# Notebook: a three-stranded patch, a helix and a small binder

The surface under study is mostly positive, with a greasy stripe through it. It belongs to an outer membrane protein beta-barrel domain-containing protein, and the binder is a 63-residue helical minibinder. Every complex and every verdict on binding here is computed from models; nothing has been measured.

Target sequence: MTKNKLFVLGVFAFCNTVFSQENAVVNYPQVKGYFAVLHPIVTVNRDETLYNFSDSYTVGFPTGINVLKNDRFGYSFEVVPFIKTVDGKDKVANVLFHPGLLFRYKHGFTFVSRLAFETGGRYGFTAVFNKVIVKSKDVSYFVATPLPVRFGNEHPPSIGVGIQFGATF

Starting binder, the first incumbent: MTKAEAKVILDDAVDVLWAAEDKGILSPEEAEEYIEEAIKRLEENPDIDKFDVKDEIMRELNQ

Folding the sequences together gives this model.
């Protein structure tokens, strides 16, 4: 008996006892919520380089759901309020609407391709490199690096980089 | 490899087992036994297709 058939046979023996309970497990789609903290680092355009911590500080709180279609692919729907601090005063500076596609790979890696629409009038897209770092039953933790590309609102096109830490549940 | 690292690699295969535990299809002990066997298979053959392992688990649990 091959290793795969031995594993399946062992699983089958346990499952026959449990299946008298009439429940079924559905593989896909799966819906998972998440929450993260996004720290922008630097944004560059043709005129300047803007560091997040030079004159002001901005932090975002990505919040959303992932709809996992299968092992390799899914959809993501995300909203990111940004809080900006200038001279110790905080306000919501911008809200980003960030729908996207999940391309799932081995070892907890996901590439995320997002469209971006900001209440401040900027729009564009964001590439995100996401890595699960801890997997547990009720929550998983990840790190990610977003690369936002933005246009519009009478400002030059820009590209940025940030870092995210978050949890999926 | 550590158990924590293996769970990241196995990904959705462990999610399926935890979902079965939550639905009462598997006891906590049974779910852990499946996880340990999947880890053993991964350690014996690091190139094993974990998606096929998950699909086999799903077929057995949904019969």
């Amino acid at each position: 008996m091959t290793k795969n058939k031995l594993f399946v046979l062992g699983v089958f023996a346990f499952c026959n006892t449990v299946f008298s309970q009439e429940n079924a497990v559905v593989n896909y789609p799966q819906v998972k919520g998440y929450f993260a903290v996004l720290h922008p680092i630097v944004t560059v355009n043709r005129d300047e380089t803007l560091y997040n911590f030079s004159d002001s500080y901005t932090v975002g709180f990505p919040t959303g759901i992932n709809v996992l279609k299968n092992d390799r692919f899914g959809y993501s729907f995300e909203v990111v309020p940004f809080i900006k601090t200038v001279d110790g005063k905080d306000k919501v500076a911008n809200v980003l609407f960030h729908p996207g596609l999940l391309f799932r790979y081995k070892h907890g890696f996901t590439f995320v391709s997002r469209l971006a629409f900001e209440t401040g009038g900027r729009y564009g897209f964001t590439a995100v490199f996401n890595k699960v770092i801890v997997k547990s039953k009720d929550v998983s933790y990840f790190v990610a690096t977003p690369l936002p590309v933005r246009f519009g609102n009478e400002h030059p096109p820009s590209i940025g980089v940030g870092i995210q830490f978050g949890a999926t549940f | 490899m550590t158990k924590a690292e293996a769970k990241v690699i196995l990904d959705d295969a462990v999610d399926v087992l935890w979902a079965a535990e939550d639905k009462g299809i598997l006891s906590p002990e049974e779910a852990e036994e499946y996880i340990e066997e999947a880890i053993k298979r991964l350690e014996e053959n690091p190139d094993i297709d974990k998606f096929d392992v998950k699909d086999e688990i799903m077929r057995e649990l949904n019969q």

On the target, the covered surface joins the strand K131 to S136, the nearby residues R104 to G108, the loop residues D71 and R72, and a short helical stretch ending at V25. Lysines and arginines dominate, with V132, V134, V25 and V26 supplying the greasy part.

The starting binder answers with acids. Its D11 and D15 form salt bridges with target K135, D15 also reaches K32, D12 pairs with R104, and D22 and E21 pair with K137. Between them, binder V8 rests on V134 and W18 covers K135, S136 and K137. From helix 4, F51 lies against D71 and R72, while M58 meets V25.

## The end of helix 4 and the start of helix 1

Round 1 checks E60L with L61Q in silico, and the pair looks like a binder downgrade. In the incumbent, E60 has no steady partner on the target and L61 only grazes V25. The model finds no reliable placement for the variant, so the contacts cannot explain the result or divide the blame. The incumbent stays.

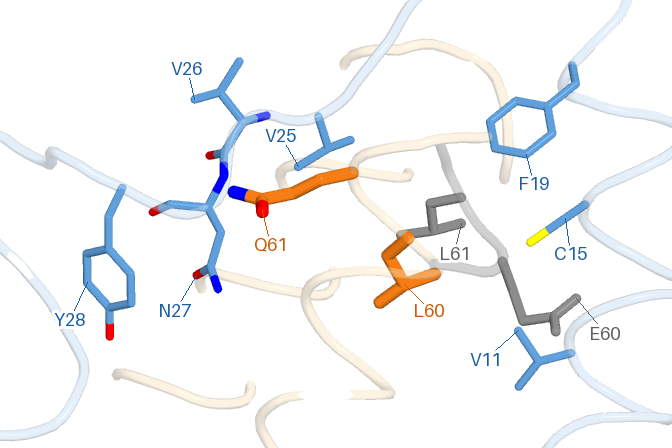
E60L and L61Q laid onto the earlier pose, near target V25, V26 and Y28 (old side chains gray, new ones orange, target residues blue). Dashes in these pictures mark polar contacts in a single prediction; the text goes by what most predictions agree on, which may be fewer bonds.

Round 2 tries K7L. Compared with the incumbent, it is predicted to bind more tightly. K7 sits in helix 1, just brushing target K135, one positive charge beside another. L7 rests on K135 instead. Losing the like charge and gaining a greasy contact probably helps. The K7L design becomes the incumbent.

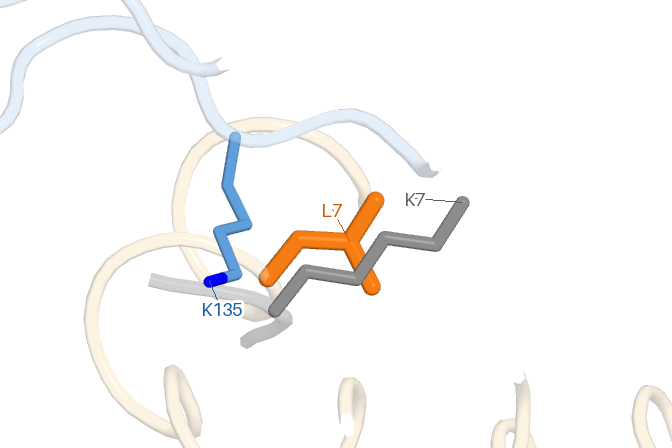
K7L in helix 1, beside target K135.

## Position 18 over the strand end

Round 3 combines W18Y and A19M in helix 2. Status: predicted affinity diminished versus the incumbent. W18 covers K135, S136 and K137; Y18 keeps only the last two. A19 hardly meets V25, whereas M19 reaches V26 and Q30. The smaller ring may cover the strand less well, but the pair does not show which mutation costs more. The incumbent stays.

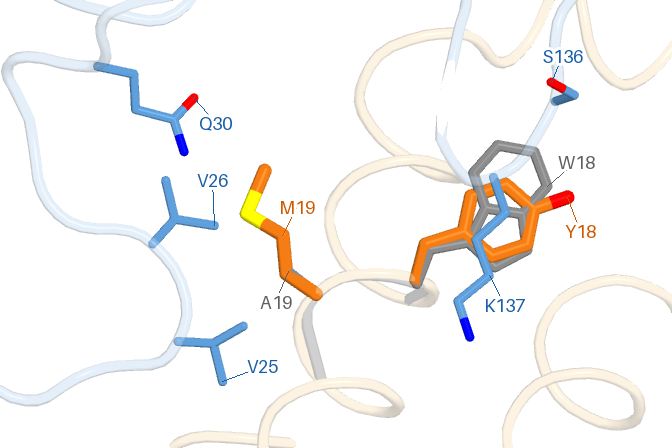
W18Y and A19M, near target V25, V26, Q30, S136 and K137.

Round 4 pairs D12P with W18Y, and the model estimates diminished binding. D12 has a salt bridge with R104 but also sits near the like-charged D71; P12 just rests against D71. Y18 again loses K135. The whole pose shifts, and E21 gives up its salt bridge with K137. Lost charge pairing is a plausible cause, though the two mutations remain entangled. The incumbent stays.

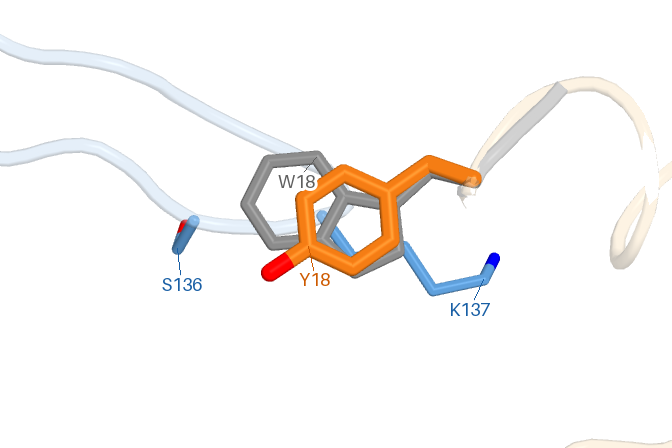
W18Y from the D12P and W18Y pair, near target S136 and K137.

Round 5 takes W18Y alone. Incorporating it is expected to reduce affinity. Where W18 spans K135, S136 and K137, Y18 keeps K137 only, and a new contact between binder F51 and target R104 does not make up for it in the prediction. With nothing else changed, the loss belongs to this mutation, probably because tyrosine offers less greasy surface than tryptophan. The incumbent stays.

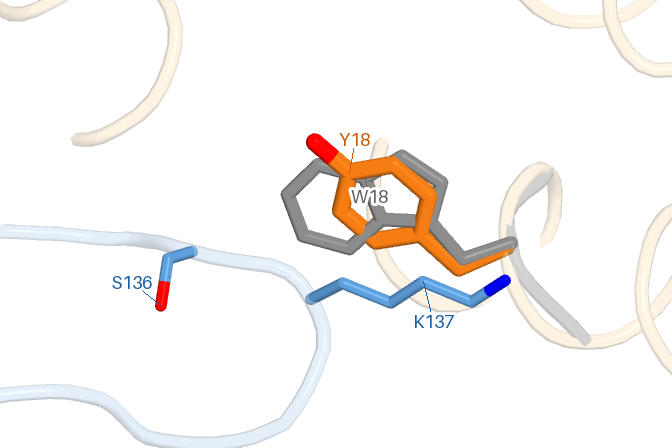
W18Y alone, near target S136 and K137.

## The loop before helix 4 and the rim at V25

Round 6 checks P46V with D47T, and in silico the pair looks like a large downgrade. Both residues lie in the loop before helix 4, where P46 lightly meets target H107 and D47 lightly meets K106. The variant has no dependable pose. Threonine does remove a negative charge from beside a lysine, which may hurt, but the share of each mutation is unknown. The incumbent stays.

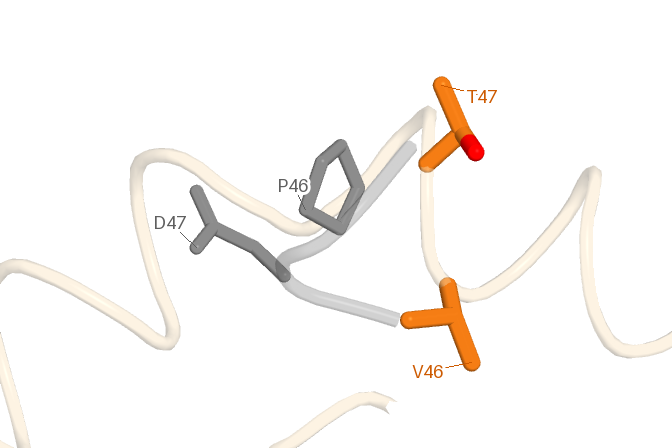
P46V and D47T laid onto the earlier pose, with no target residue close enough to be drawn.

Round 7 tests I25P with L61R. Compared with the incumbent, the pair is predicted to bind far more loosely. I25, in the loop after helix 2, and L61, in helix 4, each make slight contact with target V25. Again no trustworthy pose emerges, so the contacts leave the size of the drop unexplained. The incumbent stays.

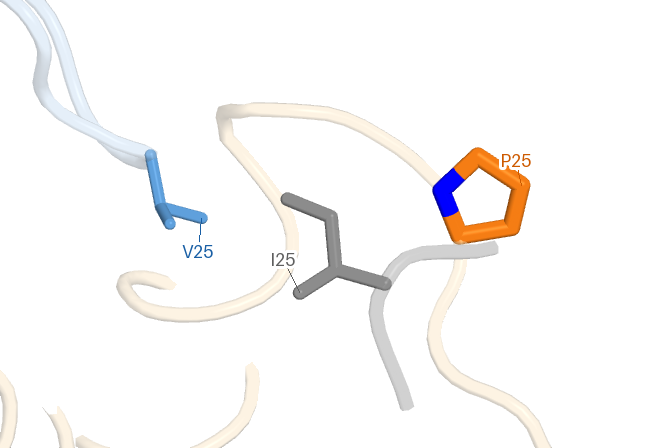
I25P laid onto the earlier pose, beside target V25.

## Helix 1 on the strand, and position 50

Round 8 joins L7I and V8M. Status: predicted affinity diminished versus the incumbent. I7 still rests on K135, as L7 does. V8 lies on V132 and V134, while M8 keeps V132, loses V134 and picks up I133. The trade at position 8 may be a poor one, but the contacts change little and the mutations are not separated. The incumbent stays.

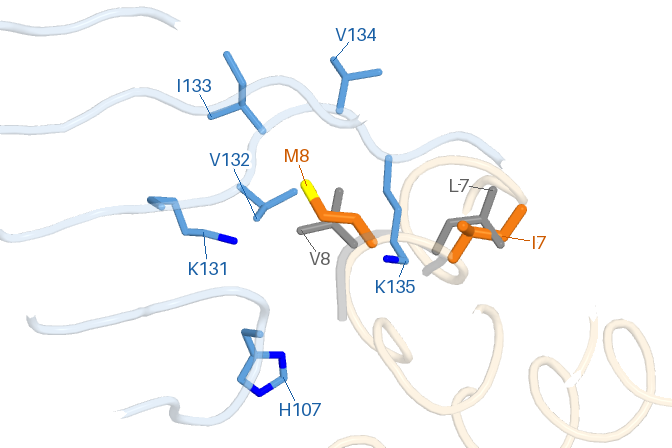
L7I and V8M, near target V132, I133, V134 and K135.

Round 9 brings W18Y back, now with K50G in helix 4. The model estimates improved binding. Y18 once more gives up K135 and holds S136 and K137. K50 hydrogen-bonds to the backbone of Y105 but sits close to R104, a like charge; G50 has no steady contact. Nearby, binder D49 gains a salt bridge with R72 and F51 reaches R104. Since W18Y alone scores as a loss on this same incumbent, K50G probably more than offsets it, perhaps by removing a positive charge from a positive area. The double mutant becomes the incumbent, so position 18 is now tyrosine.

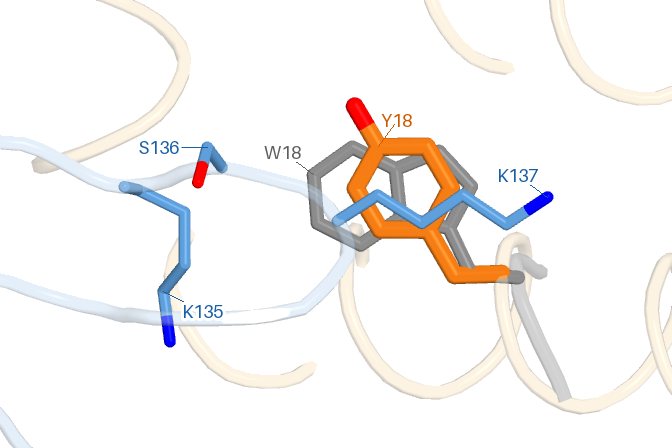
W18Y from the W18Y and K50G pair, near target K135, S136 and K137.

## Helix 2 and the far end of helix 4

Round 10 pairs D22E with I25A, and incorporating them is expected to reduce affinity. D22 has a salt bridge with target K137 that E22 does not keep, and the slight touch of I25 on V25 disappears with alanine. The pose also shifts, costing K23 its hydrogen bonds to the backbone of A24 and V25. Glutamate carries the same charge, so its placement, not its sign, may be the problem; the pair leaves this open. The incumbent stays.

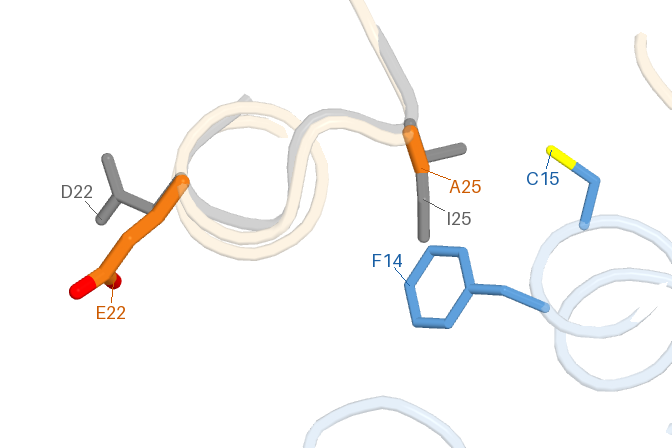
D22E and I25A, near target F14 and C15.

Round 11 checks Y18W with M58V in silico, and the pair looks like a large upgrade. W18 meets S136 and K137, just as Y18 does. M58 rests on V25, while the smaller V58 only skims V26. Elsewhere, binder D47 gains a salt bridge with K106, V16 reaches V25 and K54 reaches V26, although E21 loses its salt bridge with K137. The return of tryptophan agrees with round 5, but M58V may contribute too, and its own effect is not isolated. This design becomes the incumbent.

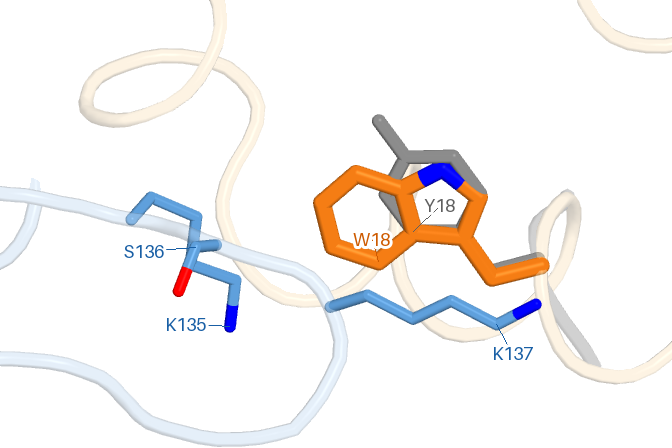
Y18W from the Y18W and M58V pair, near target K135, S136 and K137.

Round 12 tries D12P alone. Compared with the incumbent, it is predicted to bind about equally well. P12 loses the salt bridge with R104 and also the like-charge strain with D71, which may roughly cancel. The pose shifts: D47 and I48 lose their contacts with K106 and H107, while D11 and V14 gain contact with K135. The incumbent stays.

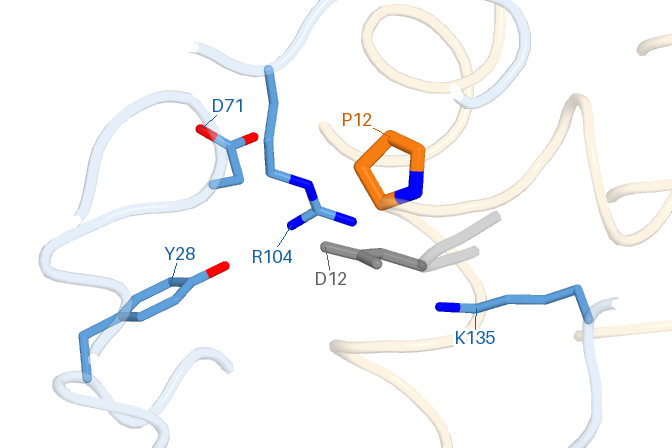
D12P, near target Y28, D71, R104 and K135.

Round 13 takes L61N alone. Status: predicted affinity far below the incumbent's. L61 has no steady target contact here, and the variant yields no pose worth reading. The interface therefore does not explain the drop; a greasy residue giving way to a polar one may disturb the binder itself. The incumbent stays.

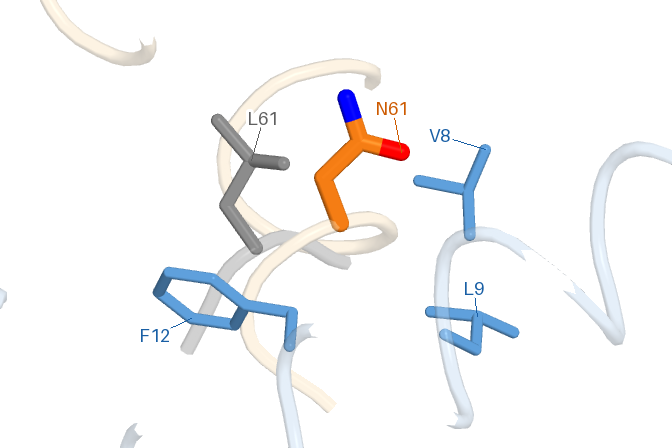
L61N laid onto the earlier pose, near target V8, L9 and F12.

## The ring at position 51 and the outlying positions

Round 14 tries F51Y, and the model estimates much weaker binding. F51 lies against D71, R72, R104 and Y105; Y51 keeps only R72. The contacts from D47 to K106 and from I48 to H107 go as well, while E21 regains its salt bridge with K137. The added hydroxyl may suit this enclosed spot poorly. The incumbent stays.

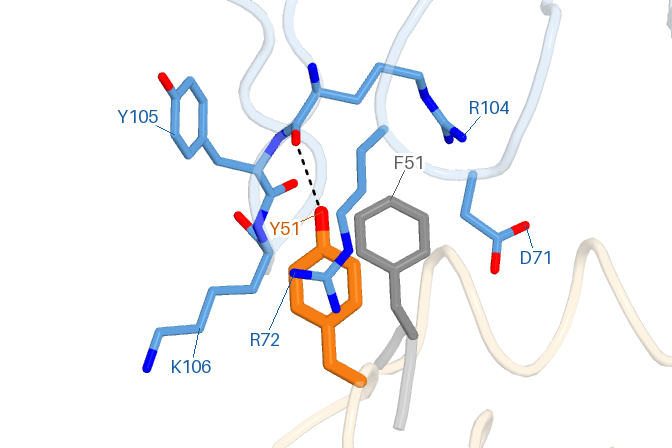
F51Y, near target D71, R72, R104, Y105 and K106.

Round 15 tries Q63R at the binder's last residue. Incorporating it is not expected to alter affinity. Neither side chain has a steady target contact, which fits the flat result. The incumbent stays.

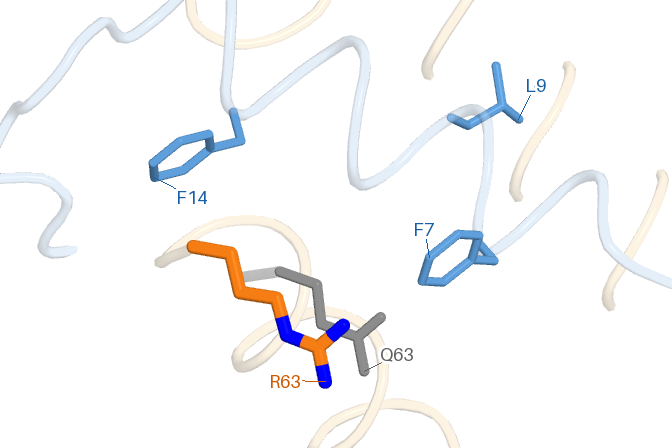
Q63R, near target F7, L9 and F14.

Round 16 checks E30I in helix 3, and in silico it looks like a wash. Neither E30 nor I30 holds a steady target contact, so a change from charged to greasy has little to act on. The incumbent stays.

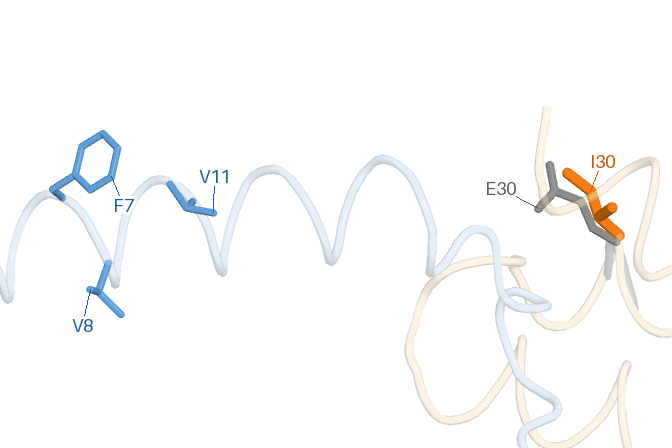
E30I, near target F7, V8 and V11.

## The whole interface

The last incumbent is the design from round 11, predicted to bind far better than the start. It differs by K7L, K50G and M58V, with W18 as it was at the outset.

Final binder: MTKAEALVILDDAVDVLWAAEDKGILSPEEAEEYIEEAIKRLEENPDIDGFDVKDEIVRELNQ

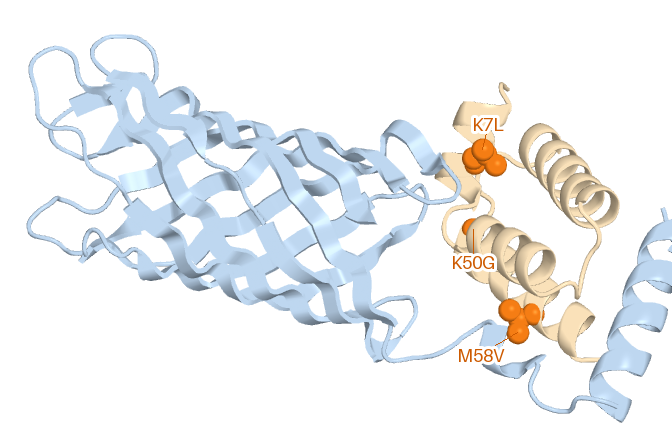
The whole final complex, target pale blue and binder pale orange, with the side chains that differ from the start as orange spheres.

## What this target wants from a binder

The predictions favor acids facing the target's lysines and arginines. In the final model, D11, D15 and D22 serve K135, K32 and K137, and D47 and D49 serve K106 and R72. D11, D15 and D49 are never mutated, so their value is read from contacts alone; D22 and D47 change only alongside other residues. D12 looks dispensable, since proline alone does about as well there.

Greasy side chains belong between the charges. Leucine is favored over lysine at position 7, beside K135, and valine at position 8 suits V132 and V134, though its one replacement comes with a second mutation. Position 18 wants tryptophan over tyrosine, and position 51 wants phenylalanine, where even one hydroxyl is predicted to cost a great deal.

Extra positive charge near R104 is best avoided: glycine at 50 appears to help, though it is never tested alone. Valine at 58 is promising on the same terms. Leucine 61 is worth keeping, because every polar replacement tried is predicted to be worse, and asparagine fails badly by itself. Positions 30 and 63 touch nothing steadily, and the single changes tried there make little predicted difference.